Interviewer: A methionine lies on a strand of our site, offering a flexible, greasy side chain among charged neighbours. The target is GldH, a gliding motility-associated lipoprotein from Flavobacteriaceae.

Its sequence is: MKKIILILVLFLSATSVQSQCSFLKTVIRPDNNEIKYFNPKPVIRQAEYEVGIAIYKNITSNEFMLNISVLFKTMTSQKLTNKVIIQTTNNKGIELIPLKSESMVMNQRDIAIGLYKIEQVDLEELNRYPLKSLFFYLEDNLKGSTITENNSILITELNCF

The starting minibinder, 63 residues long, is: DEDAVKLLFEALRSSSVKISKKELKKILKKGTKSSKEDYDFLEAIISFFSDDEDIEIRLRRRR

What kind of evidence do we have?

Designer: Every structure and binding outcome here is computed, with nothing measured. In the starting model, the binder's third helix lies across the target's sheet, and its second strand pairs with a target strand. Each variant is compared with the working design, the best one so far.

Interviewer: What does F41M do in the third helix?

Designer: Predicted affinity is much lower. The phenylalanine rests against target K100, S101, E102, M104 and I113. Methionine keeps most of these, trading M104 for L115, while binder F9 loses its target contacts. A flexible chain may fill this spot less well than a flat ring.

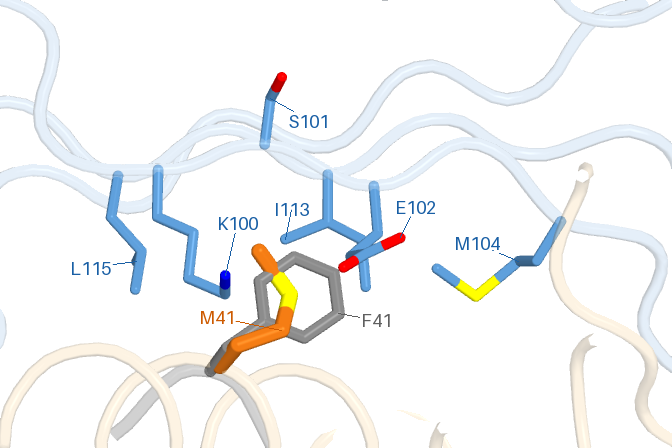
F41M, with the old side chain gray, the new one orange, and target residues including K100, E102, M104 and I113 blue. Throughout, dashed lines are the polar contacts of just the one model drawn; only those that persist from model to model count as bonds in the text.

Interviewer: And D38Y, earlier in that helix?

Designer: It is a far poorer predicted binder. The aspartate forms a salt bridge with target K100, which neutral tyrosine cannot do. The variant has no reliable placement, so I can't separate lost charge from added bulk.

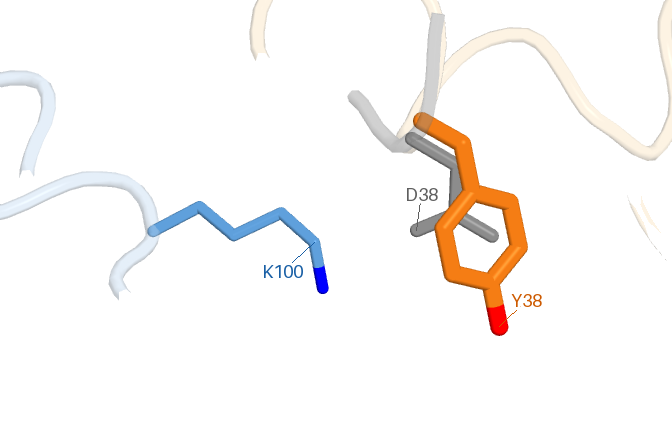
D38Y beside target K100.

Interviewer: What about F9N in the first helix, with A44L and I46M in the third?

Designer: Together they are predicted to destabilize the complex severely. Binder F9 lies against target K100 and E102, while binder A44 grazes target Y56, N67 and L115, and binder I46 brushes target Y37. The new arrangement is uncertain, and no single replacement can be blamed.

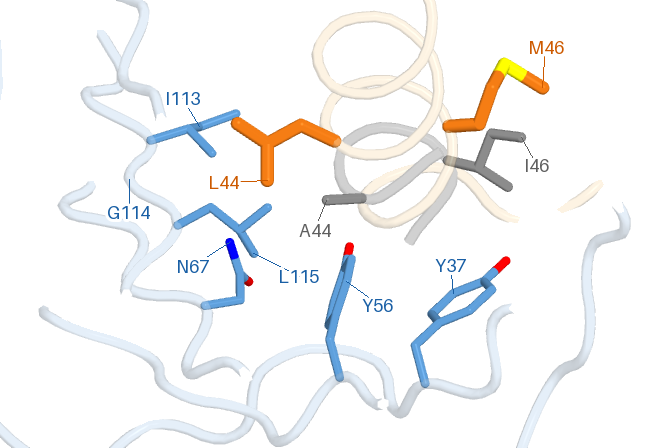
A44L and I46M near target Y37, Y56, N67 and L115.

Interviewer: How does I57T fare in the second strand?

Designer: The modelled interaction gets much weaker. Isoleucine sits against target M104 and M106. Threonine's position is unresolved, but its hydroxyl probably suits those greasy methionines poorly.

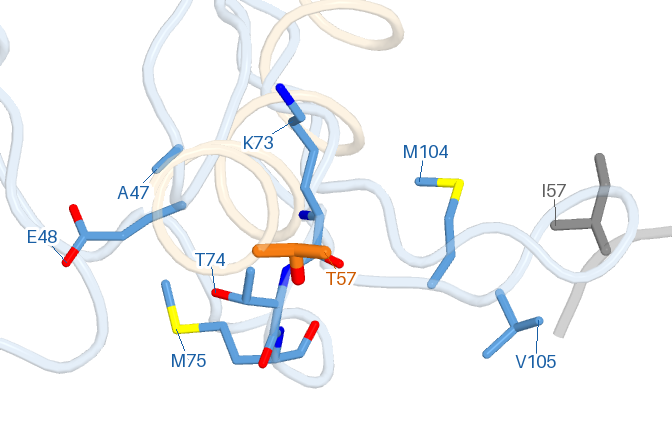
I57T laid onto the earlier pose, with target residues including M75, M104 and V105.

Interviewer: And L59Q, further along?

Designer: That is predicted to be very harmful. Leucine covers target E102 and M104, and with glutamine no dependable complex emerges. A polar amide is plausibly a poor cover for methionine.

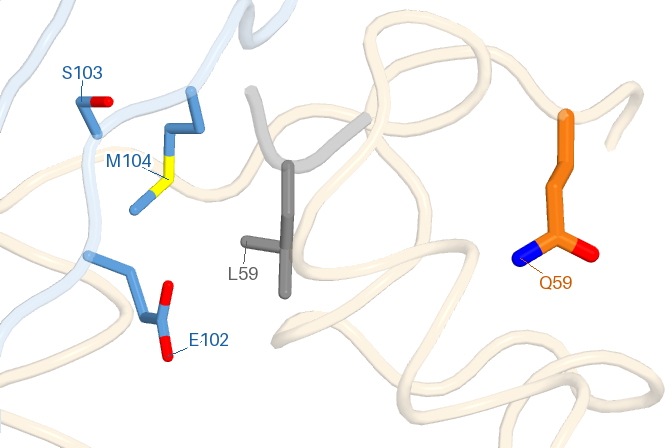
L59Q laid onto the earlier pose, beside target E102, S103 and M104.

Interviewer: Suppose K29W, L59N and R60N come together?

Designer: Predicted affinity is far lower. Binder R60, just past the strand, makes a salt bridge with target D110 and hydrogen bonds with target S77 and the S103 backbone. Asparagine removes that charge, and also replaces the greasy leucine next door. Binder K29, in the second helix, only skims target P30. Without a trustworthy new pose, their shares remain unclear.

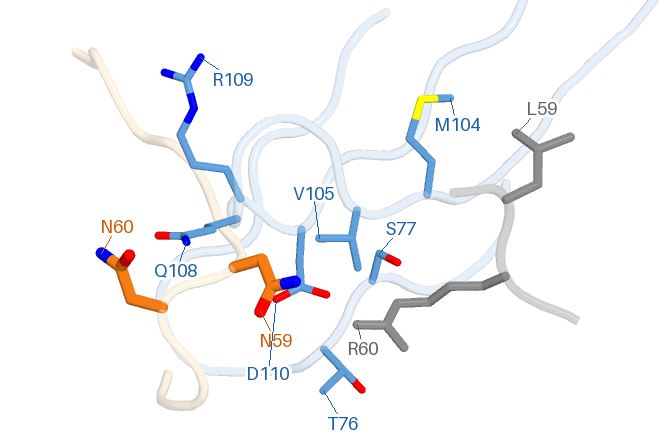
R60N and L59N laid onto the earlier pose, near target S77, M104 and D110.

Interviewer: Back in the third helix, what about Y39V?

Designer: It makes a much poorer predicted binder. Tyrosine spans target R29 and P30, whereas valine reaches only R29. The shorter reach may matter, though contacts elsewhere change too.

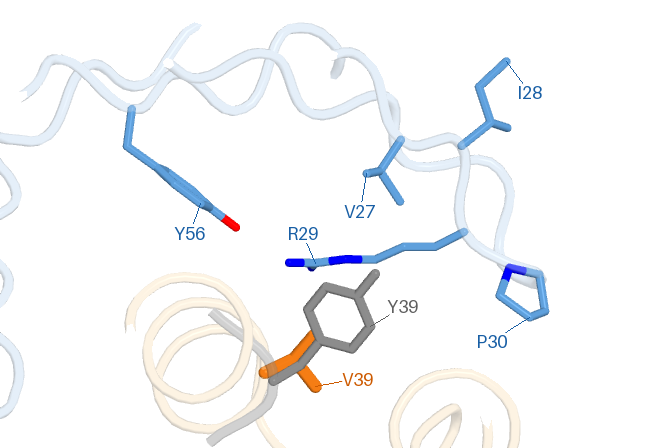
Y39V with target V27, R29, P30 and Y56.

Interviewer: What happens with E43L, R58Y and L59S?

Designer: The modelled interaction weakens greatly. In the helix, binder L43 adds target I35 but gives up a hydrogen bond to target Y37. In the strand, binder Y58 keeps the backbone bond to target V105 and leans on that residue, while binder S59 has no lasting contact. Given L59Q, I suspect the serine, but this variant doesn't isolate it.

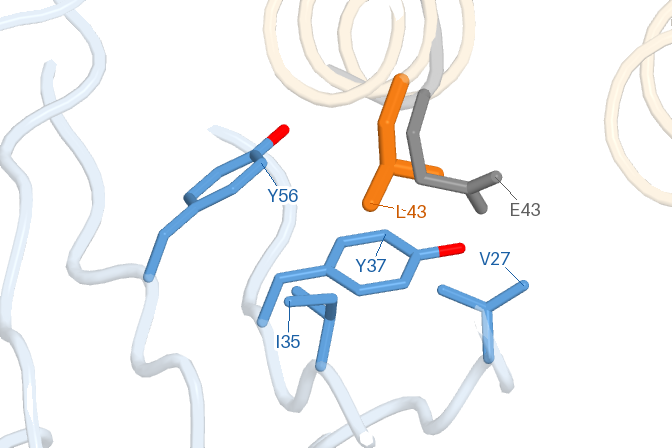
E43L among target V27, I35, Y37 and Y56.

Interviewer: And F41Y?

Designer: It is predicted to be strongly destabilizing, and the binder can't be placed with confidence. Tyrosine adds only a hydroxyl, so I infer that the space by target M104 and I113 lacks either room or a hydrogen-bond partner for it.

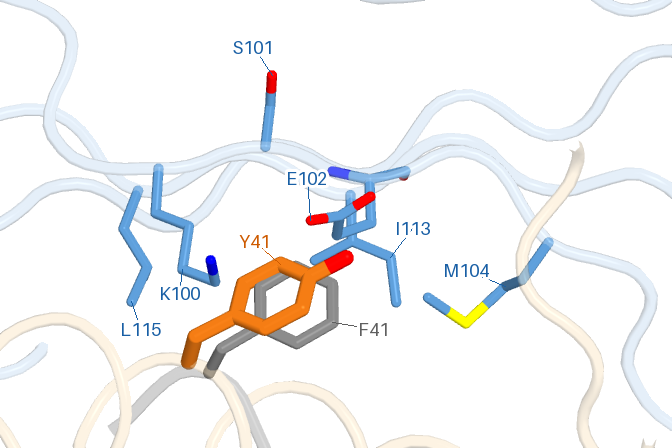
F41Y with target K100, E102, M104 and I113.

Interviewer: What does L59N do alone?

Designer: Predicted affinity is again much lower, with no convincing pose. This replacement is therefore damaging in the model even without K29W and R60N. Like glutamine, asparagine probably cannot supply leucine's nonpolar cover over target E102 and M104.

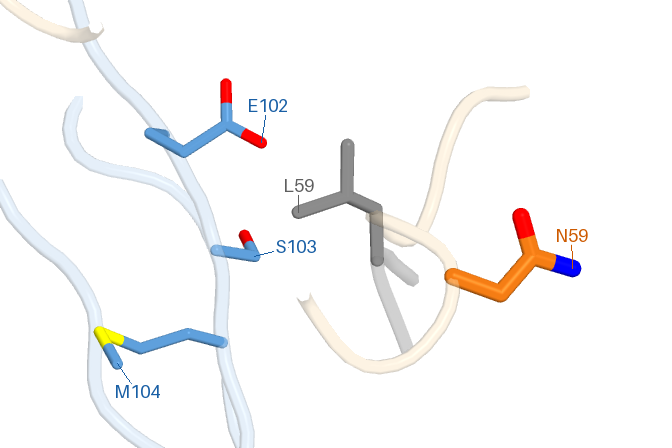
L59N beside target E102, S103 and M104.

Interviewer: How about E43I?

Designer: Predicted affinity is higher, and this becomes the working design. Isoleucine keeps glutamate's contacts with target V27, Y37 and Y56 and adds R29 and I35, losing the hydrogen bond to Y37. This largely nonpolar patch seems to prefer a hydrocarbon to a charge. Leucine also reached target I35, but its companion replacements may have hidden any benefit.

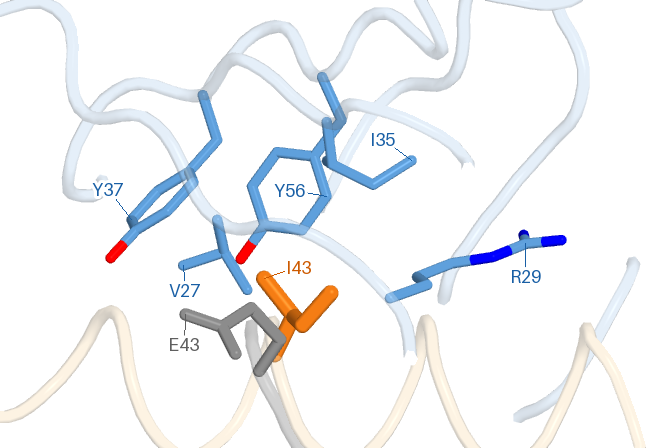
E43I among target V27, R29, I35, Y37 and Y56.

Interviewer: On that background, what does E56D do in the strand?

Designer: It is predicted to be very harmful. Glutamate's backbone hydrogen-bonds with target N107, whereas aspartate holds no stable contact and the binder shifts. Since the charge is unchanged, aspartate's lower tendency to form strands is a possible cause.

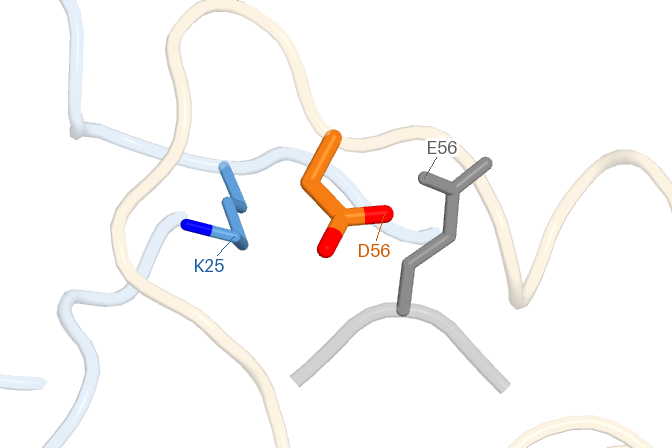
E56D near target K25, with the old binder laid onto the new pose.

Interviewer: And I55L next door?

Designer: The modelled interaction gets far weaker. Isoleucine meets target M106 and N107, but leucine keeps neither. The binder moves, and its R13 loses a salt bridge with target E102. Isoleucine branches at the beta carbon, next to the backbone, which favors strands; leucine's different shape may unsettle this one.

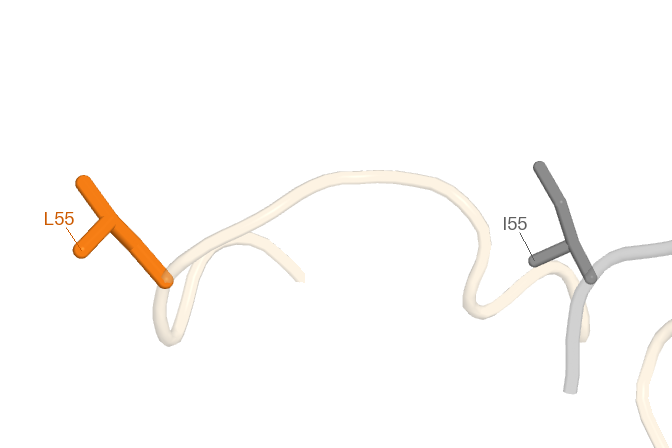
I55L, with the old binder laid onto the new pose.

Interviewer: What about D38Q, F41L and R61Y together?

Designer: That is a poorer predicted binder, though the drop is less steep. Binder Q38 touches target K100 without a salt bridge, and binder L41 falls short of target M104 and I113. In the tail, binder Y61 gains hydrogen bonds to target S77 and contact with K79 and S103, where arginine merely grazed K79. Those gains may partly offset the losses.

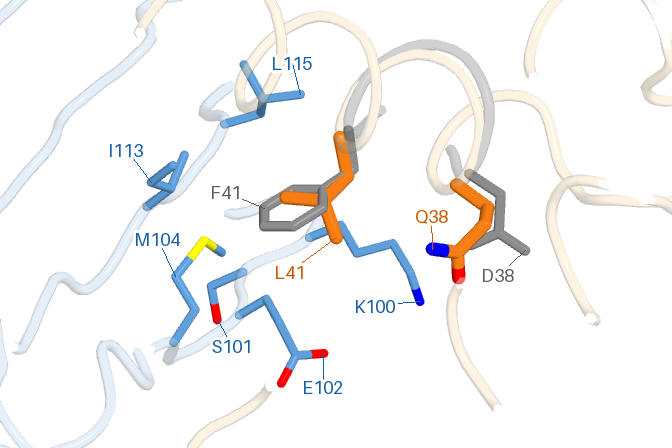
F41L and D38Q with target K100, E102, M104 and I113.

Interviewer: And L28I in the second helix, with Y39H and A44W?

Designer: They are predicted to destabilize the complex greatly. Binder I28 still meets target P30, while binder H39 loses target R29 and D31. Alanine touched target Y56 and L115; tryptophan spreads further, to N67, K100 and I113 among others, and binder D38 loses its salt bridge. The large ring may crowd its neighbours, though its effect isn't isolated.

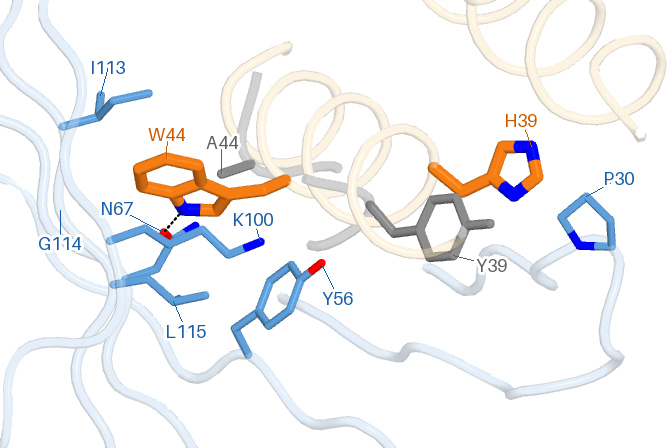
A44W and Y39H with target P30, Y56, N67, K100 and L115.

Interviewer: What comes of T32K, F48L and I55V?

Designer: The combination is predicted to be helpful, and all three carry forward. Binder L48, in the third helix, keeps target P40, M106 and I113 but leaves S69. Binder V55, beta-branched like isoleucine, retains target M106 and N107. Binder loop position 32 hardly reaches target P30 either way. Elsewhere, binder I45 and I57 gain target M104 as binder F41 loses it, and binder F49 gains target M106. Packing around the methionines may improve, but no replacement earns the credit alone.

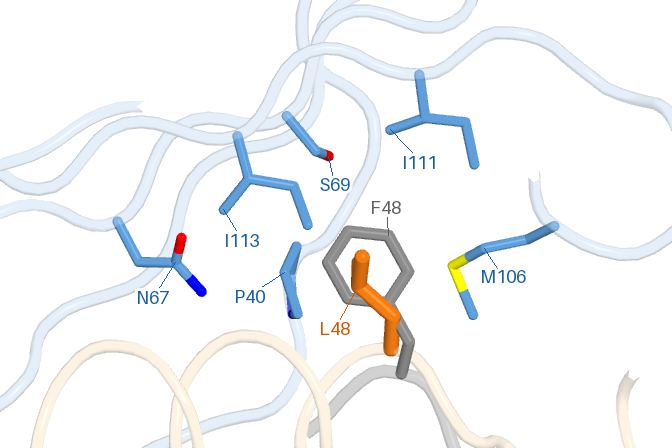
F48L with target P40, S69, M106 and I113.

Interviewer: Which design is best overall?

Designer: That last one, a better predicted binder than the start, with a confidently modelled interface. It carries T32K, E43I, F48L and I55V.

Its sequence is: DEDAVKLLFEALRSSSVKISKKELKKILKKGKKSSKEDYDFLIAIISLFSDDEDVEIRLRRRR

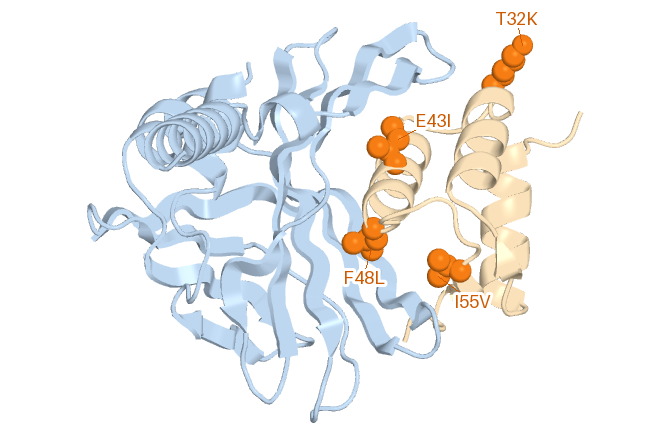
The whole final complex, with the target pale blue, the binder pale orange, and side chains that differ from the start as orange spheres.

Interviewer: So what does this target want from a binder?

Designer: The predictions favor a helix and a paired strand sharing a nonpolar surface. On the binder's helix, they favor phenylalanine at 41, tyrosine at 39 over target R29 and P30, and isoleucine at 43 against target V27, I35, Y37 and Y56. A small residue at binder position 44 and leucine at 48 also fit, though that evidence comes from combined replacements.

On the binder's strand, they favor a beta-branched residue at 55, glutamate over aspartate at 56, and greasy side chains at 57 and 59 facing the target's methionines. Around this core, the best model keeps binder D38 paired with target K100, and binder R60 with target D110. The predictions argue against polar side chains at binder positions 57 and 59, and against assuming that similar residues are interchangeable at 41, 55 and 56.